# Design review: a nanobody against a CRM domain-containing protein

Target, a CRM domain-containing protein from unclassified Candidatus Bathyarchaeota: MTIPLEKLRRLRAQAHGLKPLVQIGKEGVTEAQVETIKRHLDHHELIKVKFNEHKDQRRELSAIIAEKTGSEQVSLTGNTLTLYRANPDPAKRKVSP

Starting nanobody, numbered sequentially along the chain: QVQLVESGGGLVQPGGSLRLSCAASGSISRIVEMGWYRQAPGEQRESVASMFIGNMPLYADSVKGRFTISRDNAKNTVALQMNSLKPEDTAVYYCHALFVSGDRRESYWGQGTQVTVSS

Backbone model:
Amino acid sequence: MTIPLEKLRRLRAQAHGLKPLVQIGKEGVTEAQVETIKRHLDHHELIKVKFNEHKDQRRELSAIIAEKTGSEQVSLTGNTLTLYRANPDPAKRKVSP
Amino acid sequence: QVQLVESGGGLVQPGGSLRLSCAASGSISRIVEMGWYRQAPGEQRESVASMFIGNMPLYADSVKGRFTISRDNAKNTVALQMNSLKPEDTAVYYCHALFVSGDRRESYWGQGTQVTVSS
Repeated sequence: MTIPLEKLRRLRAQAHGLKPLVQIGKEGVTEAQVETIKRHLDHHELIKVKFNEHKDQRRELSAIIAEKTGSEQVSLTGNTLTLYRANPDPAKRKVSP
Repeated sequence: QVQLVESGGGLVQPGGSLRLSCAASGSISRIVEMGWYRQAPGEQRESVASMFIGNMPLYADSVKGRFTISRDNAKNTVALQMNSLKPEDTAVYYCHALFVSGDRRESYWGQGTQVTVSS
């Protein structure tokens, strides 16, 4: 899935200052973390995930997380992945990309 | 540029076993994930099992303990051992590979292989 560049820039601006809601530790990407990320995306639509471990694989793991959560990768800056997924219920959408 | 070929589907009785196999060919040097999705009639395609780089498996809750994924990175093949099969496992099973190129991810899919669990 690919976000148009204009929307990507707006999402990155809205993500500035957000703190990570999920940490990737020694166990890597787990199904519990995938489900947790999905719940955060449902609530917030735009979230950050921080790599505390597996930093050398963060690009690959970021692609995997985005694929498994059905979200778009907005950025990977340092060790912090920013993800976006619009709430499927239009009435609950909070982020304007 | 990447092709995936599945094999090993078929008809089995409840409680039976099947082994699916998938081979990737083409420009395969940057595949970071290979795995299996399935789709039953009238349902959305769902993830079943994935093998990430570094031999990290991920399973859907519904198959955990019954299915085992294995990957041969040198041959870019992935296999799914399916034990204790239930009628609910009936679906078309698709091999999936995730390729990472720069800042973009690309998904590749096989044509699918039918698994039917029925008396």

All structures and outcomes here are computed predictions, with no lab measurement behind them.

## 1. Position 98

With phenylalanine in place of Leu98, the binder is predicted to hold the target less firmly. This CDR3 leucine rests against Ala63, Ile64 and Glu67 on a target helix. The candidate has no reliable pose, so a ring too bulky for that spot is only an inference. The starting design stays.

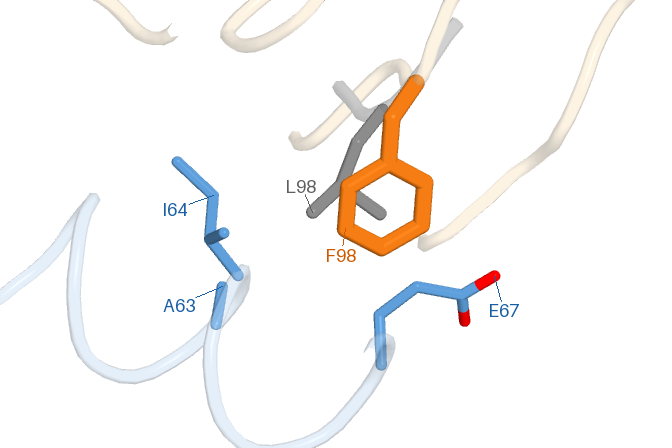
Phenylalanine (orange) in place of binder Leu98 (gray), with target Ala63, Ile64 and Glu67 (blue). Throughout, dashed lines are the polar contacts of just the one model drawn; some don't hold up in repeat predictions, and the text doesn't count them.

## 2. Positions 52, 105 and 107

Tyrosine in place of Phe52, lysine in place of Arg105 and alanine in place of Ser107 together seem to hurt predicted binding. Beforehand, Phe52 in CDR2 covers target Val29 and Ile64. In CDR3, Arg105 forms a salt bridge with target Glu67 and a hydrogen bond to the target's Ser71 backbone, while Ser107 hydrogen-bonds to the same glutamate. The swaps may disrupt this network, but the candidate cannot be placed reliably and is dropped.

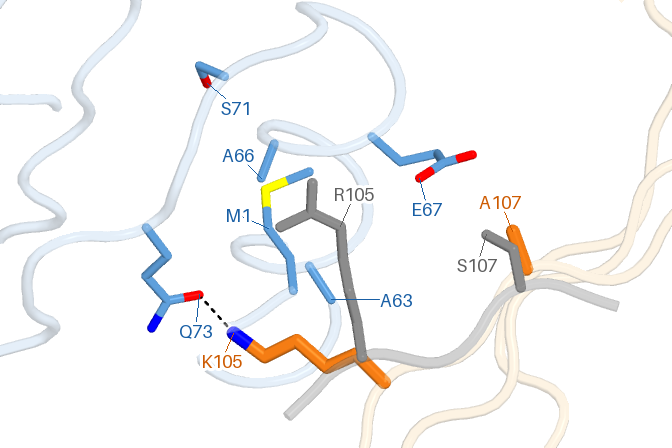
Lysine and alanine in place of binder Arg105 and Ser107, with target Ala63, Ala66, Glu67 and Ser71.

## 3. Position 57

The predicted effect of threonine in place of Pro57 is strongly favorable. This CDR2 proline has no lasting contact, and threonine only grazes target Glu31. Its neighbors gain more: Phe52 and Ile53 reach target Leu61, and Met56 meets target Gly28. Removing proline's backbone constraint may let the loop settle against the target. This becomes the best design so far.

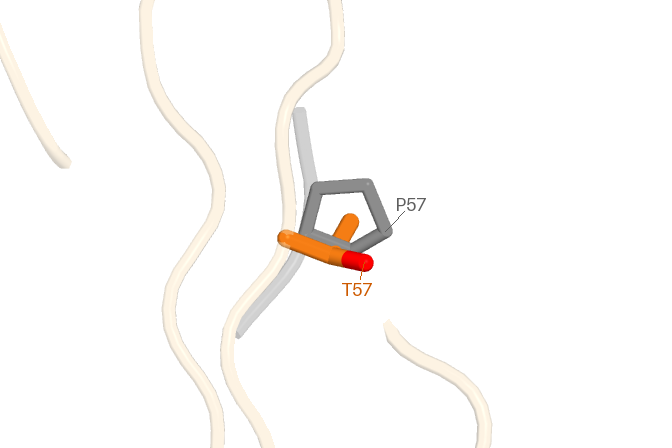
Threonine in place of binder Pro57, with no target residue near enough to draw.

## 4. Positions 33, 52 and 59

Leucine in place of Glu33, tyrosine in place of Phe52 and leucine in place of Tyr59 are expected to leave an about equally good binder. Position 33 in CDR1 trades its salt bridge with target Lys68 for packing against that lysine and target Ile64. In CDR2, Tyr52 hydrogen-bonds to the target's Val29 backbone, while position 59 loses its backbone hydrogen bond to target Glu31. Gains and losses may cancel, and none of the swaps is kept.

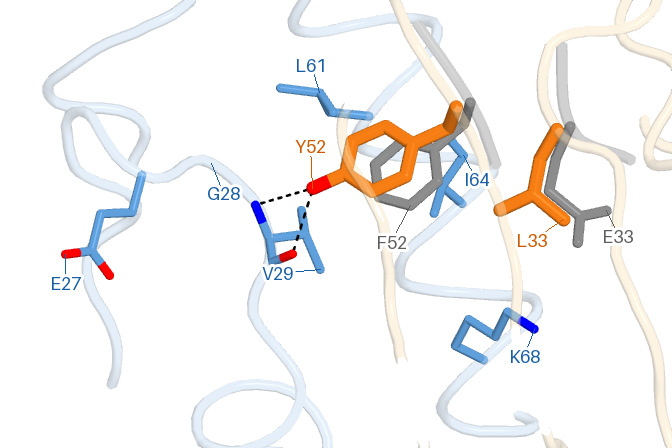
Tyrosine and leucine in place of binder Phe52 and Glu33, with target Val29, Leu61, Ile64 and Lys68.

## 5. Position 33

With serine in place of Glu33, the binder is predicted to hold the target about as firmly. Serine touches target Ile64 and gives up the salt bridge to target Lys68. Binder Tyr37 moves its hydrogen bond from that lysine to target Glu67, which loses its bond to binder Ser107. The salt bridge appears dispensable in this setting, though Glu33 stays.

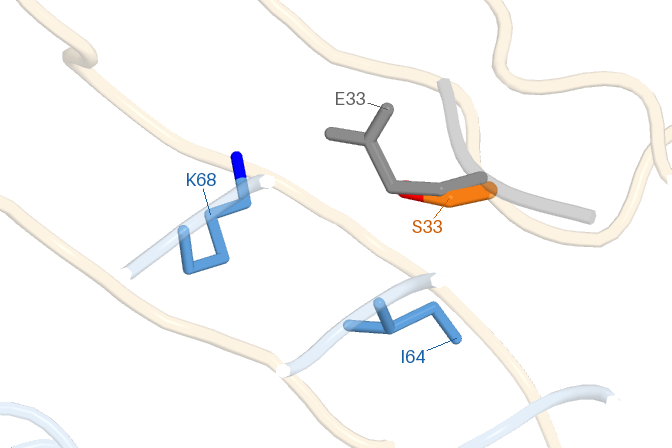
Serine in place of binder Glu33, with target Ile64 and Lys68.

## 6. Positions 28 and 52

Aspartate in place of Ile28 and leucine in place of Phe52 seem to help predicted binding. Position 28 in CDR1 makes no lasting contact either way. Leu52 keeps target Ile64 but gives up the ring's contacts with target Val29 and Leu61, while binder Glu33 gains packing against target Lys68. The contacts do not clearly explain the gain or assign it to either swap. Both carry forward.

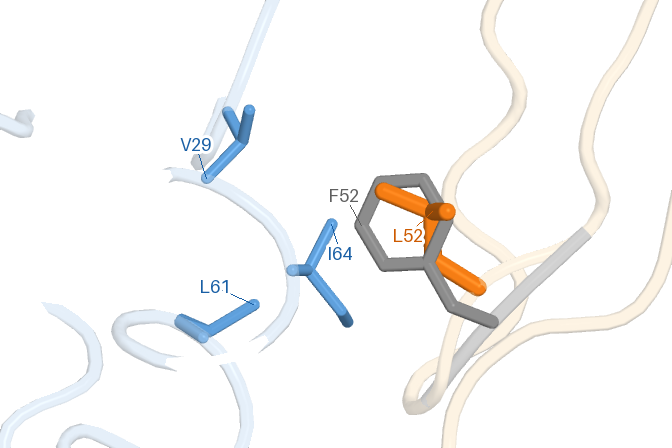
Leucine in place of binder Phe52, with target Val29, Leu61 and Ile64.

## 7. Position 103

The computed effect of serine in place of Asp103 is about neutral. Neither side chain at this CDR3 position engages the target steadily, which probably explains the indifference. Asp103 stays.

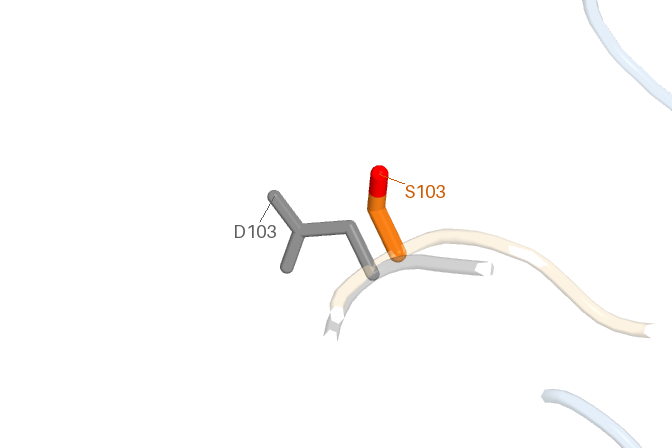
Serine in place of binder Asp103, with no target residue near enough to draw.

## 8. Position 50

Glutamate in place of Ser50 is expected to leave a much weaker binder. This CDR2 serine hydrogen-bonds to target Lys68. Glutamate forms a salt bridge there instead, but binder Glu33 loses its own bridge and its packing against target Ile64 and Lys68. Since candidate 5 tolerates losing that bridge, the cost may come from crowding two acids around one lysine. Ser50 stays.

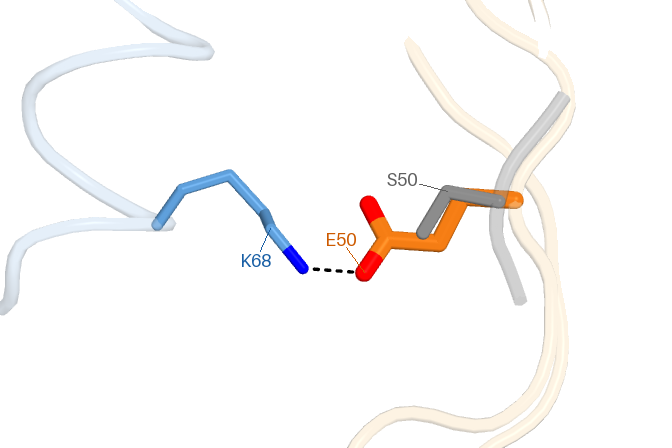
Glutamate in place of binder Ser50, with target Lys68.

## 9. Positions 32 and 56

With serine in place of Val32 and tyrosine in place of Met56, the binder is predicted to hold the target far less firmly. Ser32 in CDR1 still meets target Glu60 and Ile64, but offers less nonpolar surface. In CDR2, position 56 leaves target Gly28 and Leu61 for target His54, and binder Ile53 also loses that leucine. Poorer hydrophobic packing from either swap could be responsible, and neither is kept.

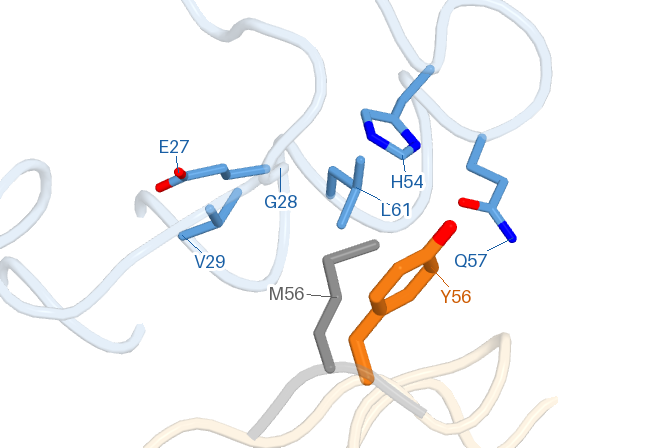
Tyrosine in place of binder Met56, with target Gly28, His54 and Leu61.

## 10. Positions 29, 31 and 100

Glycine in place of Ser29, leucine in place of Ile31 and leucine in place of Val100 seem to help modelled binding. The two CDR1 positions have no steady contact before or after. In CDR3, Val100 only brushes target Ala63, whereas leucine lies against target Arg59 and Glu60. Its longer reach is a plausible cause, though it is not tested alone. All three swaps enter the best design so far.

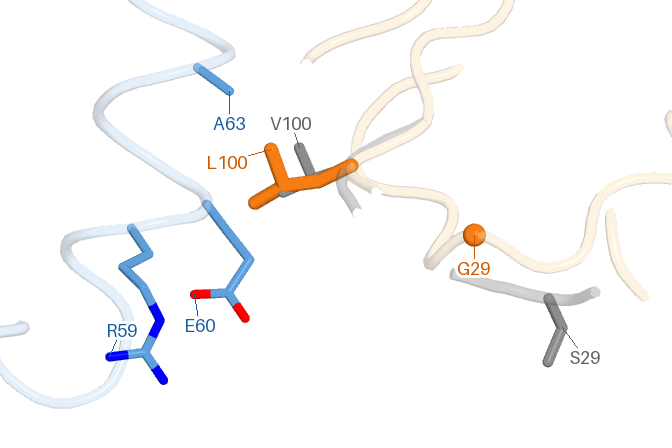
Leucine and glycine in place of binder Val100 and Ser29, with target Arg59, Glu60 and Ala63.

## 11. Positions 32 and 107

The predicted effect of isoleucine in place of Val32 and glutamine in place of Ser107 is detrimental. Ile32 keeps valine's partners, but Gln107 reduces the hydrogen bond with target Glu67 to a glancing contact. Binder Leu98 loses target Ala63, and framework Ser47 loses its bond to target Lys68. The larger side chains may nudge the binder out of position, and both are dropped.

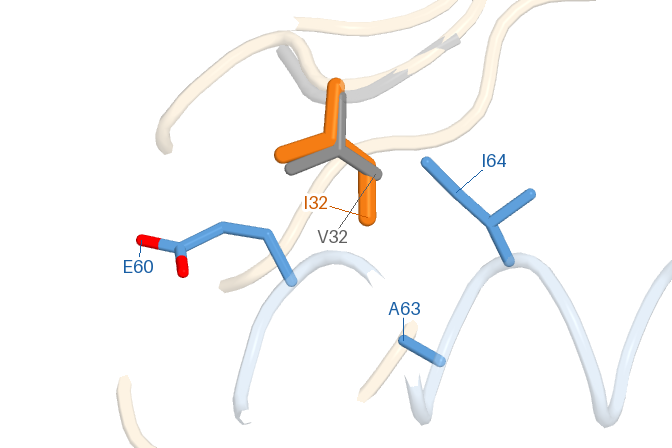
Isoleucine in place of binder Val32, with target Glu60, Ala63 and Ile64.

## 12. Position 103

Serine in place of Asp103, now in the updated design, is expected to leave an about equally good binder. Aspartate here skims target Met1, while serine makes no lasting contact. That faint touch appears unimportant, and the swap is not adopted.

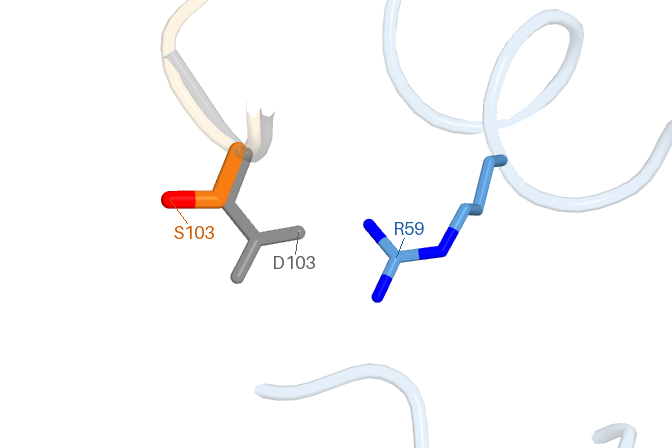
Serine in place of binder Asp103, with target Arg59.

## 13. Positions 50, 53 and 100

With aspartate in place of Ser50, valine in place of Ile53 and arginine in place of Leu100, the binder is predicted to hold the target far less firmly. Val53 retains target Gln57, Glu60 and Leu61, and Arg100 adds a salt bridge to that glutamate. Asp50 pairs with target Lys68, which binder Glu33 loses. The resemblance to candidate 8 suggests competing acids, although the other swaps may contribute. None carries forward.

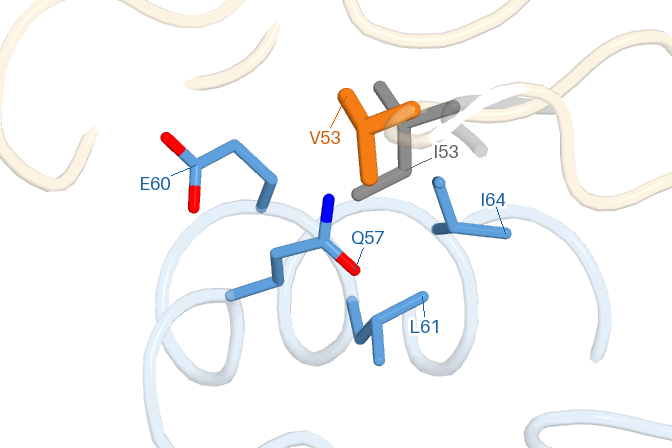
Valine in place of binder Ile53, with target Gln57, Glu60, Leu61 and Ile64.

## 14. Positions 98, 100 and 107

Lysine in place of Leu98, phenylalanine in place of Leu100 and leucine in place of Ser107 seem to hurt predicted binding badly. Lys98 trades leucine's helix packing for a salt bridge with target Glu67. That glutamate loses its hydrogen bond from position 107 and sits near the like-charged binder Glu33. Phe100 meets target Glu60 and Ala63. The new bridge apparently cannot offset the disruption, and the candidate is dropped.

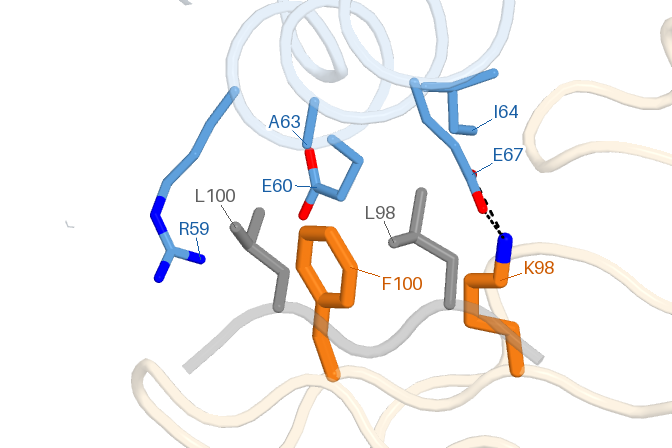
Phenylalanine and lysine in place of binder Leu100 and Leu98, with target Glu60, Ala63, Ile64 and Glu67.

## 15. Positions 32, 98 and 100

The computed effect of alanine in place of Val32, valine in place of Leu98 and asparagine in place of Leu100 is strongly detrimental. The replaced residues line the target helix between Arg59 and Glu67. Smaller or more polar side chains may leave it poorly covered, but no dependable pose is available to show this. The swaps are discarded.

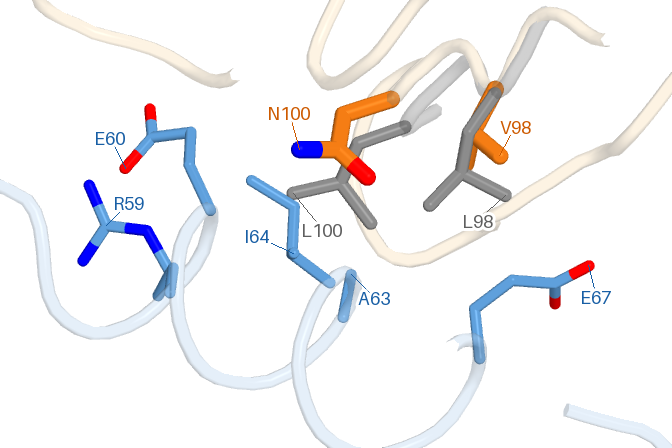
Asparagine and valine in place of binder Leu100 and Leu98, laid onto the earlier pose, with target Arg59, Glu60, Ala63, Ile64 and Glu67.

## 16. Positions 98, 100 and 105

Tryptophan in place of Leu98, with glutamine in place of both Leu100 and Arg105, is expected to leave a much weaker binder. Both leucines lie along the target helix, and glutamine cannot reproduce arginine's salt bridge with target Glu67. Added bulk and lost charge are plausible causes, but the pose is too uncertain to tell. None of the swaps is kept.

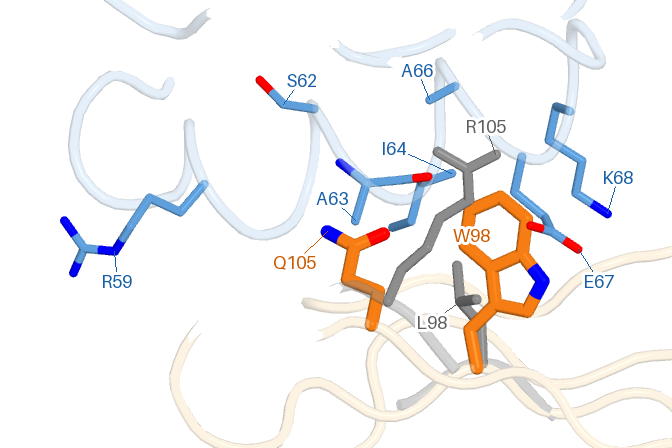
Glutamine and tryptophan in place of binder Arg105 and Leu98, laid onto the earlier pose, with target Ala63, Ile64, Ala66 and Glu67.

## Resulting design

The best design overall is candidate 10: QVQLVESGGGLVQPGGSLRLSCAASGSDGRLVEMGWYRQAPGEQRESVASMLIGNMTLYADSVKGRFTISRDNAKNTVALQMNSLKPEDTAVYYCHALFLSGDRRESYWGQGTQVTVSS

It carries Asp28, Gly29, Leu31, Leu52, Thr57 and Leu100. It is predicted to bind far better than the start, with a confidently modelled interface.

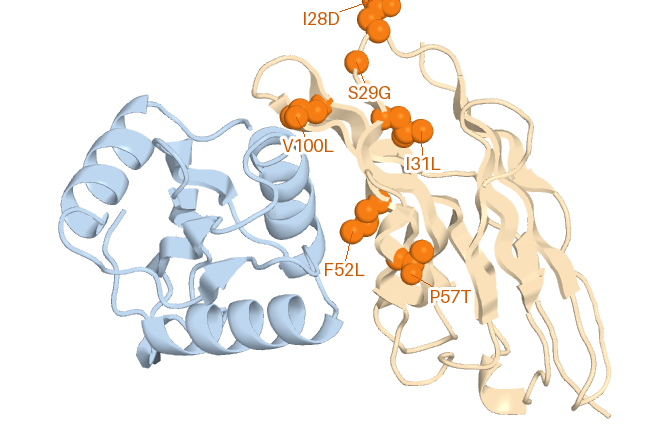
The whole final complex, with the target pale blue, the binder pale orange and side chains changed from the start as orange spheres.

## What this target wants

The predictions favor medium-sized nonpolar side chains along the target helix. Binder Val32, Leu52 and Leu98 surround target Ile64, binder Ile53 and Met56 cover target Leu61, and binder Leu100 reaches target Arg59 and Glu60. Threonine in place of binder Pro57 gives the only gain traced to a single swap, apparently by helping its neighbors pack.

They also favor polar partners for the helix's charges. Target Glu67 takes binder Arg105, His96 and Ser107, and target Glu60 pairs with binder Arg30. Target Lys68 takes binder Ser47, Ser50 and Glu33, although position 33 tolerates change, as does the peripheral position 103.

The predictions argue against an acid at binder position 50 alongside Glu33, and against replacing Leu98, since every candidate that does so fares worse. Changes at binder positions 32, 56, 105 and 107 also lose, though they are tested only in combination. A new salt bridge is not favored when it displaces existing packing and hydrogen bonds.